# Mutating a nanobody against a bacterial SnoaL-like protein

Target, a bacterial SnoaL-like domain-containing protein: MTTAIEEKNTAFVLDALDTLFNKKDYEKAAQFWSDAYVQHSRHVPAGRDGLFGLVRSLSDIRFEYDMVIAKDDFVWVHSRYTSSATPAAMIALDILRIEDGKLVEHWDVLQDEPTRSESAGGYPMFGNTFPDEQ

Starting nanobody binder, numbered sequentially: QVQLQESGGGLVQAGGSLRLSCTYSGQTSLLGRMGWFRQAPGKERETVATIFLNVDITQYADAVKGRFTISRDNAKDTVYLEMNSLKPEDTAVYYCASERFWSGSTGWDNWGQGTQVTVSS

The two are predicted to dock like this:
Amino acid sequence: MTTAIEEKNTAFVLDALDTLFNKKDYEKAAQFWSDAYVQHSRHVPAGRDGLFGLVRSLSDIRFEYDMVIAKDDFVWVHSRYTSSATPAAMIALDILRIEDGKLVEHWDVLQDEPTRSESAGGYPMFGNTFPDEQ
Amino acid sequence: QVQLQESGGGLVQAGGSLRLSCTYSGQTSLLGRMGWFRQAPGKERETVATIFLNVDITQYADAVKGRFTISRDNAKDTVYLEMNSLKPEDTAVYYCASERFWSGSTGWDNWGQGTQVTVSS
Repeated sequence: MTTAIEEKNTAFVLDALDTLFNKKDYEKAAQFWSDAYVQHSRHVPAGRDGLFGLVRSLSDIRFEYDMVIAKDDFVWVHSRYTSSATPAAMIALDILRIEDGKLVEHWDVLQDEPTRSESAGGYPMFGNTFPDEQ
Repeated sequence: QVQLQESGGGLVQAGGSLRLSCTYSGQTSLLGRMGWFRQAPGKERETVATIFLNVDITQYADAVKGRFTISRDNAKDTVYLEMNSLKPEDTAVYYCASERFWSGSTGWDNWGQGTQVTVSS
């Protein structure tokens, strides 16, 4: 059962990610991320500045999501990121912690989005179709 | 694939300076992070410095902070390691390595052949 705060946290996280990655509205995005933001990802430089700097360097980066699960202060997002800087989209599980109305902490697990021939099981990692079948 | 070629190693007196170069080629649009590593005889390879190629964010091992500087010249597809105030304990084979941008694989994907740095007392 999802609580009202968990529904609010879900909407907050999705709005934050869209604002940063898709809209690239860095002034508005700064309202979502804490200035004490902690980054655990191997792939994202430390802090809010590291995250925003990475996104600035990738002007064509796009974010989309499939499944979202919220529990207590955490939101888990099944994400897909695209950029011309990578030949395959990146499938992510993004884990974000919210405290006092701000994003304060992030982890991720990543894999390259497989084509049908790369998939051992024959089912896509994101959505209902493989990227090479669109 | 990405290919890496180190150069600039050699013999230098303690207190001296040396600049290592690492040129990269191949599928370079996929590069996210590069780094310098070193391995002394009988020791495990250790990280010296890393740089995210799309942003000016660097990291350094404690032992080299303030003495070494990693930098890049994307026009020349080259990453440098400026080593100042060299000490005998900096003696090692230095390796350049690269990591794919947003990789699902674990760790550094490509390695150079290494270049010897010897610091005499």

All structures and binding outcomes here come from computation, and none has been measured.

1. Do p.Asn54Leu and p.Ile57Arg, in CDR2, make the nanobody a weaker binder? Prediction: Yes, weaker. A polar amide becomes hydrophobic, and a hydrophobic side chain becomes charged. Neither design can be placed reliably on the target, so contacts cannot explain the decline. The starting design remains the parent, the best so far, on which each mutant is built.

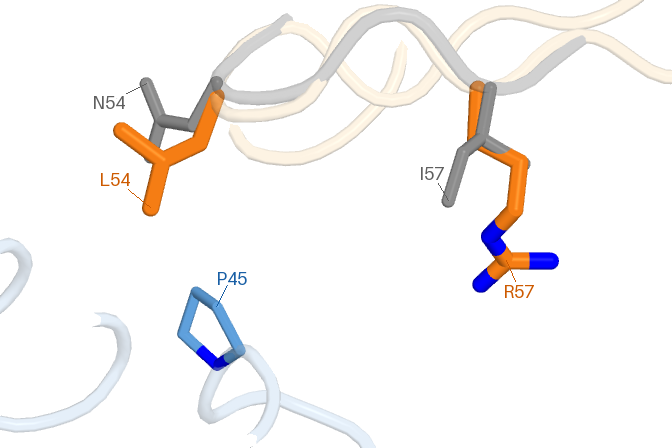
Mutations p.Asn54Leu and p.Ile57Arg near target Pro45, with the parent overlaid on the mutant's pose (old side chains gray, new orange, target residues blue). Dashes in these pictures mark polar contacts in a single prediction; the discussion ignores those that don't recur across predictions.

2. If you try p.Ser29Arg and p.Leu30Ser in CDR1, what do you anticipate for binding? Prediction: A decline. The mutant adds a positive charge and gives up a hydrophobic side chain. Its position on the target is still uncertain, leaving the cause open, and the parent stays.

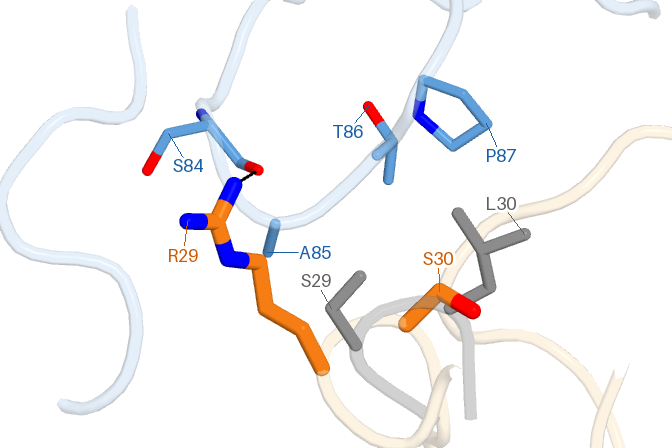
Mutations p.Ser29Arg and p.Leu30Ser with target Ser84, Ala85, Thr86 and Pro87.

3. Does the mutant with p.Leu30Tyr and p.Ile57Tyr outperform the parent at binding? Prediction: Yes, by a wide margin. A defined interface emerges. Binder Tyr30 lies against target loop residues Ala85, Thr86 and Pro87, while binder Tyr57 rests on target Pro45 and Ala46 and hydrogen-bonds to the latter's backbone. Aromatic rings pack well against proline, which plausibly helps at both sites. Both mutations carry forward.

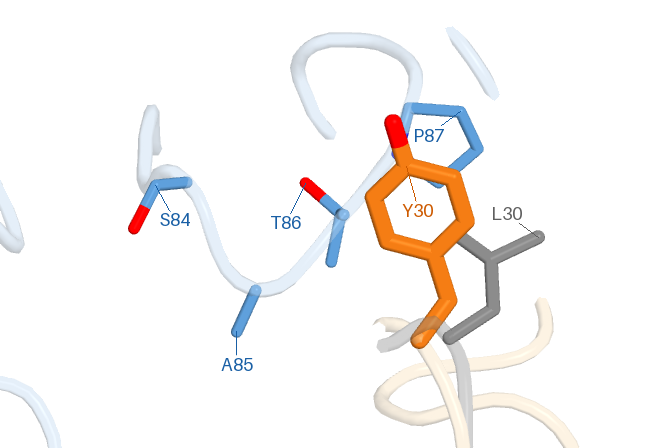
Mutation p.Leu30Tyr with target Ser84, Ala85, Thr86 and Pro87.

4. Is there any binding benefit from p.Arg100Lys and p.Phe101Leu in CDR3? Prediction: None; they are a serious liability. Binder Arg100 leans on target Pro87 and forms a salt bridge with Asp112, whereas lysine, despite its matching charge, finds no lasting partner here. Binder Leu101 keeps target Leu58 and Thr86 but loses Leu54 and Ala85. Binder Trp102 picks up target Leu54, apparently too little compensation. The parent stays.

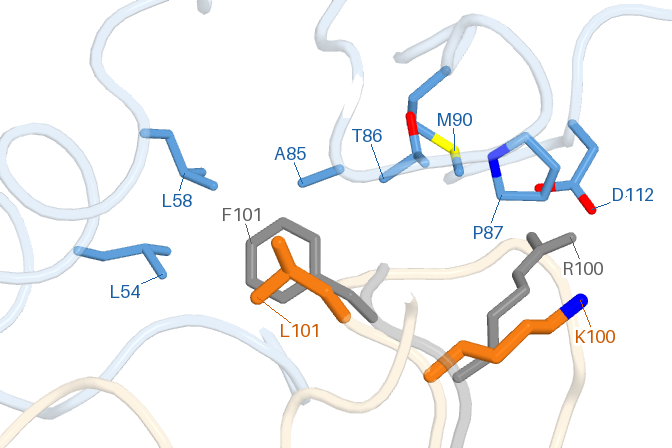
Mutations p.Arg100Lys and p.Phe101Leu with target residues including Leu54, Leu58, Pro87 and Asp112.

5. Is binding diminished by p.Tyr30Arg and p.Tyr57Val? Prediction: Yes, greatly. A flexible cation and a short branched side chain replace the rings covering target Pro87 and Pro45, and the binder no longer has a dependable placement. This suggests that one or both tyrosines anchor it, and both are retained.

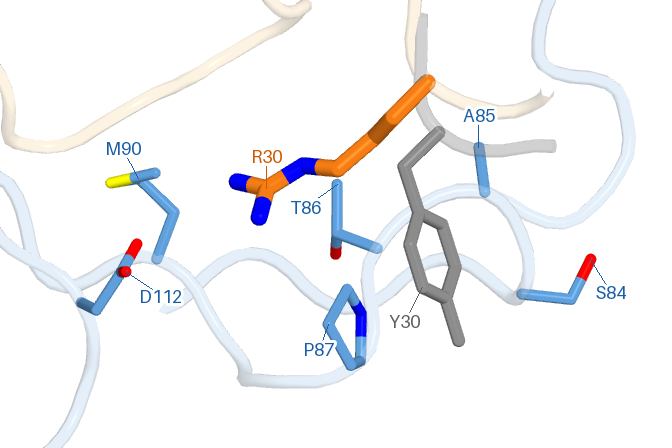
Mutation p.Tyr30Arg with target Ser84 through Pro87, Met90 and Asp112.

6. Up, down or flat: where does binding go after p.Phe52Val and p.Val55Ile in CDR2? Prediction: Sharply down. Binder Phe52 sits against target His43 and Pro45, contacts the shorter valine cannot sustain, and binder Tyr57 loses both its packing and its hydrogen bond with target Ala46. Position 55 only grazes the target with either side chain, so the missing ring is the likelier cause. Neither mutation is kept.

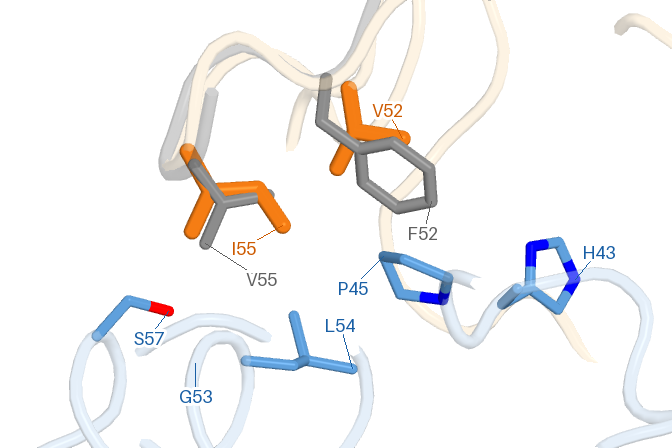
Mutations p.Phe52Val and p.Val55Ile with target His43, Pro45, Gly53, Leu54 and Ser57.

7. Do p.Trp102Phe, p.Ser103Asp, p.Gly104Val and p.Thr106Asp, all in CDR3, make a weaker binder? Prediction: No, a stronger one. Binder Phe102 keeps target His43, Met90 and Leu110, trading Ile61, Tyr81 and Thr86 for Leu54 and Leu58, while binder Phe101 lets go of target Leu54. Binder Val104 settles against target Leu110 and Gln111, which glycine merely brushes. Binder position 103 retains its backbone hydrogen bond to target His43, and 106 stays peripheral. Better hydrophobic fit may explain the gain, but no mutation is isolated. All four enter the parent.

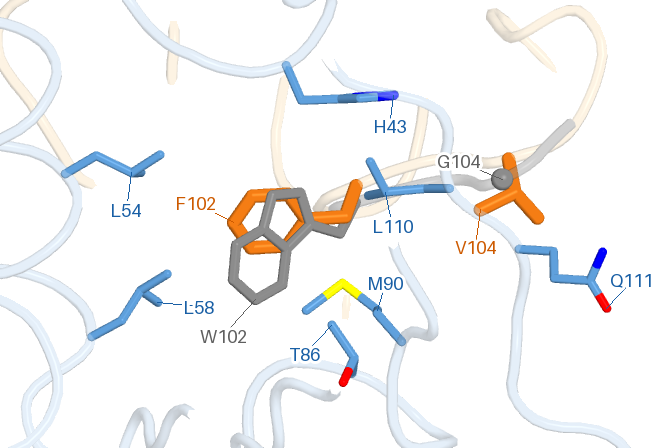
Mutations p.Trp102Phe and p.Gly104Val with target residues including His43, Leu54, Leu58, Met90 and Leu110.

8. What would you expect for binding from p.Tyr30Asn, p.Arg33Leu, p.Tyr57Arg and p.Phe101Val? Prediction: A steep decline. Removing binder Arg33 might ease repulsion from target Arg42, but three aromatic rings disappear too, including the one touching target Leu58 and Ala85. The mutant cannot be positioned with confidence, probably for want of that packing, and is set aside.

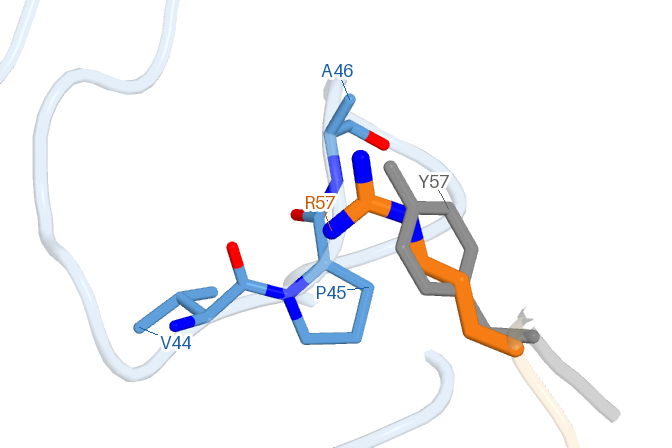
Mutation p.Tyr57Arg, overlaid on the parent's pose, with target Val44, Pro45 and Ala46.

9. Does a mutant carrying p.Tyr30Asp, p.Asn54Arg, p.Arg100Trp and p.Gly107Ala outperform the parent? Prediction: No, it underperforms badly. In the parent, binder Asn54 hydrogen-bonds to Ser57 on a target helix, where arginine may be too long. Tryptophan cannot form the salt bridge to target Asp112, and aspartate offers target Pro87 no ring. Without a trustworthy mutant pose, these explanations are tentative. The parent stands.

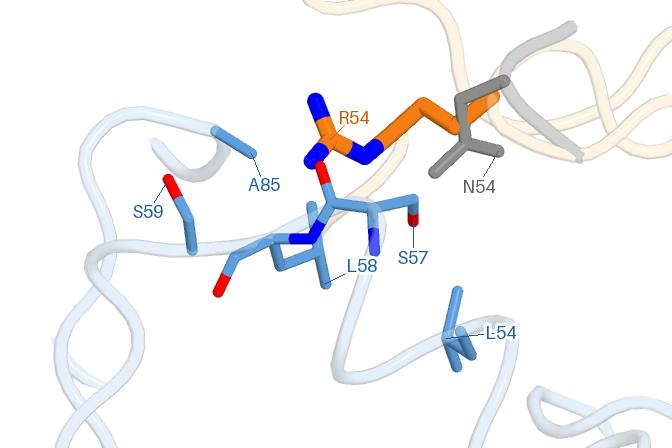
Mutation p.Asn54Arg, overlaid on the parent's pose, with target Leu54, Ser57, Leu58, Ser59 and Ala85.

10. Does binding benefit from p.Tyr30Met, p.Phe52Tyr, p.Arg100Gln and p.Asp106Lys? Prediction: No, it suffers heavily. Glutamine lacks the charge that pairs with target Asp112, methionine replaces a flat ring, and a hydroxyl joins the ring beside target His43 and Pro45. Lysine could also repel target Arg42. The mutant's binding mode is unresolved, so the blame cannot be divided. Nothing carries forward.

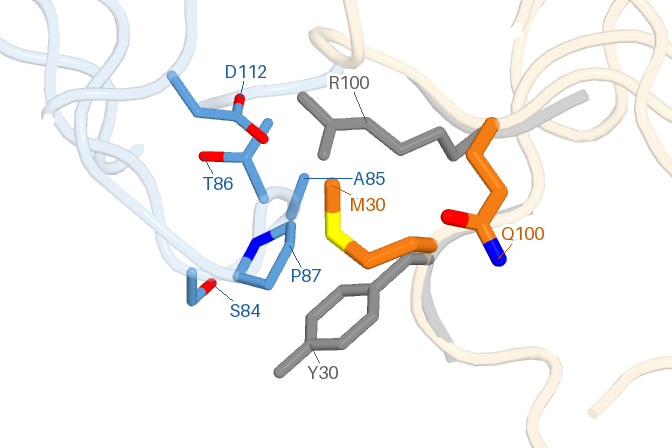
Mutations p.Tyr30Met and p.Arg100Gln, overlaid on the parent's pose, with target Ser84 through Pro87 and Asp112.

11. Is binding diminished by p.Phe101Leu, p.Asp103Ser and p.Val104Gly? Prediction: No, it is enhanced. Binder Leu101 holds target Leu58 but drops Ala85, binder Ser103 lacks the backbone hydrogen bond to target His43, and binder Gly104 only skims target Met90, Leu110 and Gln111. These thinner contacts do not explain the gain. The mutant becomes the parent, and its tolerance of leucine hints that p.Arg100Lys is the costlier mutation in mutant 4, although the surrounding loop differs.

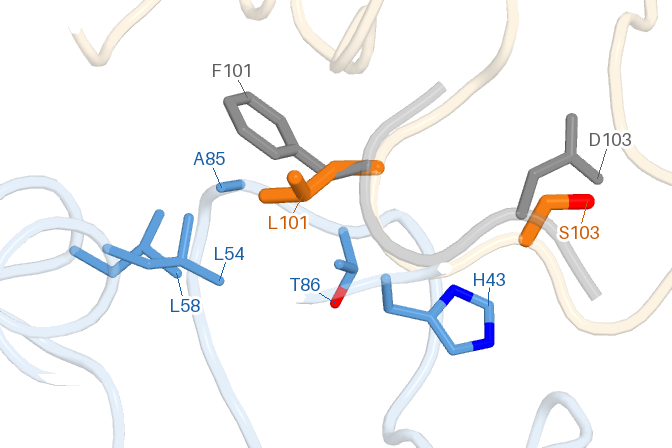
Mutations p.Phe101Leu and p.Asp103Ser with target His43, Leu54, Leu58, Ala85 and Thr86.

12. Is binding up, down or flat after p.Leu101Phe and p.Ser103Val? Prediction: Far down. Yet contacts grow: binder Phe101 regains target Ala85, binder Val103 presses on target Arg42, and binder Phe102 adds target Thr86. They do not account for the loss. Since earlier parents carry Phe101, a hydrophobic valine beside the target's arginine is a reasonable suspect, though unproven. The parent is unchanged.

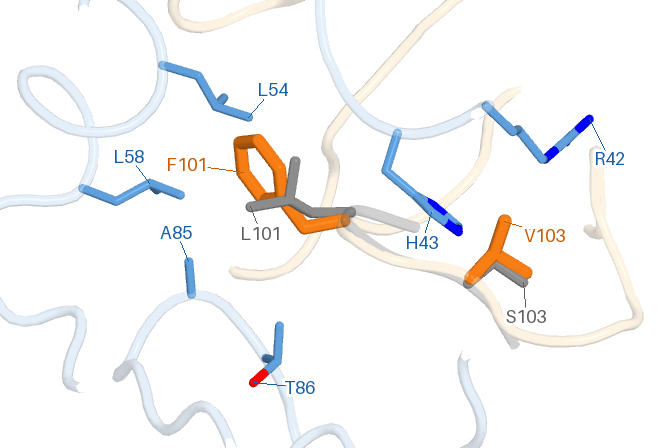
Mutations p.Leu101Phe and p.Ser103Val with target residues including Arg42, His43, Leu58 and Ala85.

13. Do p.Tyr57Asn, p.Phe102Tyr and p.Gly104Tyr weaken the binder? Prediction: Yes, severely. The ring over target Pro45 goes, a hydroxyl is added where binder Phe102 meets a largely hydrophobic patch, and a bulky residue replaces glycine. Any of these could hurt, but no credible pose emerges to distinguish them. All are discarded.

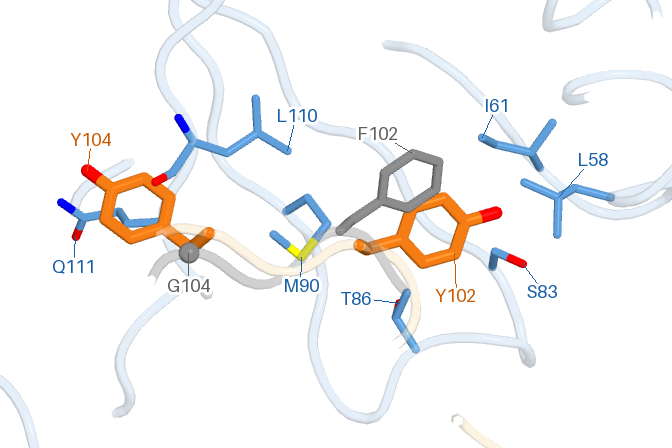
Mutations p.Phe102Tyr and p.Gly104Tyr, overlaid on the parent's pose, with target residues including Leu58, Met90, Leu110 and Gln111.

14. If you try p.Tyr30Leu, p.Tyr57Ala and p.Arg100Lys, what happens to binding? Prediction: A large decline. Binder Leu30 retains only target Pro87, and binder Ala57 only target Pro45, without the hydrogen bond. Lysine preserves the salt bridge to target Asp112 this time but leaves Pro87. Binder Val55 gains target Gly53, and binder Ser103 a backbone hydrogen bond to target His43, yet the lost contacts seem to matter more. The parent stays.

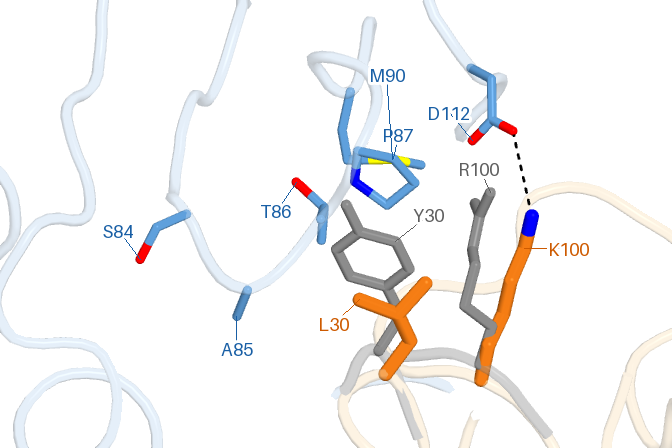
Mutations p.Tyr30Leu and p.Arg100Lys with target Ser84 through Pro87, Met90 and Asp112.

15. Does combining p.Tyr57Ile, p.Leu101Phe, p.Phe102Trp and p.Asp106Ser beat the parent at binding? Prediction: No, it falls far short. Binder Phe101 spreads its contacts, Trp102 shifts from target His43, Leu54 and Leu58 toward Ile61, Tyr81 and Thr86, and binder Ser106 has no stable partner. Isoleucine reaches target Pro45 but loses Ala46 and the hydrogen bond. Extra bulk in CDR3 apparently cannot make up for that loss, or is itself harmful. The mutant is dropped.

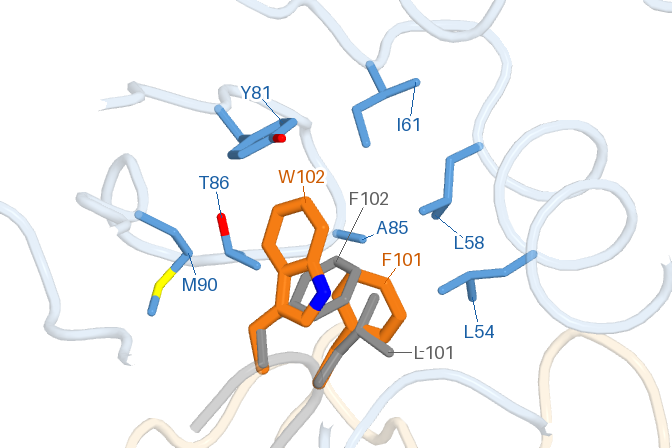
Mutations p.Leu101Phe and p.Phe102Trp with target residues including Leu54, Leu58, Ile61, Tyr81 and Met90.

16. Is any binding gained from p.Tyr30Phe and p.Leu101Gln? Prediction: None; the pair is a liability. Binder Phe30 touches the same residues as tyrosine, whereas polar Gln101 leaves target Leu58 for Thr86. Binder Val55 gains target Leu54, and binder Phe102 gains target Ile61 and Thr86. Lost leucine-to-leucine packing is the likelier cause, though the missing hydroxyl could contribute. The parent is retained.

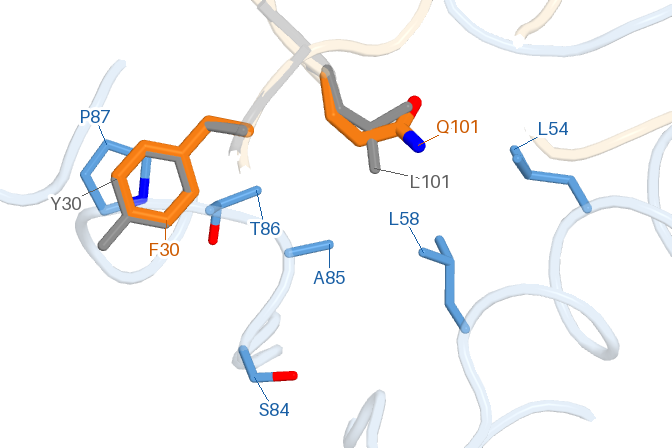
Mutations p.Tyr30Phe and p.Leu101Gln with target Leu54, Leu58 and Ser84 through Pro87.

The best design overall is mutant 11, predicted to bind far better than the start through a confidently modelled interface. It carries p.Leu30Tyr, p.Ile57Tyr, p.Phe101Leu, p.Trp102Phe and p.Thr106Asp.

Final sequence: QVQLQESGGGLVQAGGSLRLSCTYSGQTSYLGRMGWFRQAPGKERETVATIFLNVDYTQYADAVKGRFTISRDNAKDTVYLEMNSLKPEDTAVYYCASERLFSGSDGWDNWGQGTQVTVSS

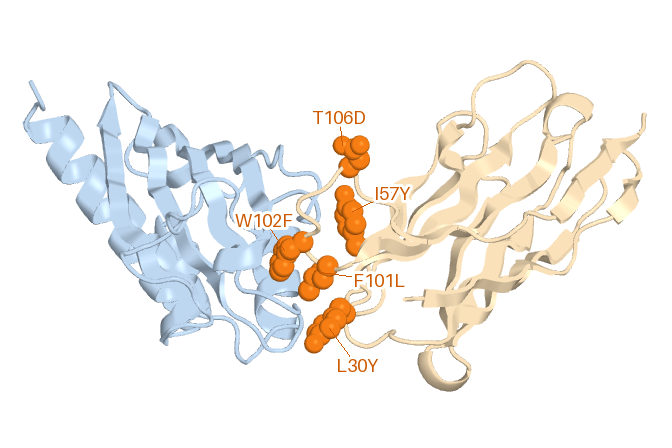
The whole final complex, with the target pale blue, the binder pale orange and side chains that differ from the start as orange spheres.

Against this target, the predictions favor aromatic rings on two proline-bearing loops: binder Tyr30 on target Ala85 through Pro87, and binder Phe52 and Tyr57 around target Pro45, with the tyrosine hydrogen-bonding to the target's Ala46 backbone. In CDR3 they favor Arg100, which engages both target Asp112 and Pro87, followed by hydrophobic Leu101 on target Leu58 and Phe102 among target His43, Leu54, Leu58, Met90 and Leu110. In support, binder Asn54 rests on target Ser57, while target Arg42 takes a salt bridge from binder Glu99 and a hydrogen bond to its backbone from binder Arg33.

The predictions disfavor stripping the rings from binder positions 30, 52 and 57, replacing Arg100 even with lysine, making 101 or 102 more polar, and possibly placing valine at 103. Each preference is inferred from mutations made in combination, and extra contact alone does not promise better predicted binding.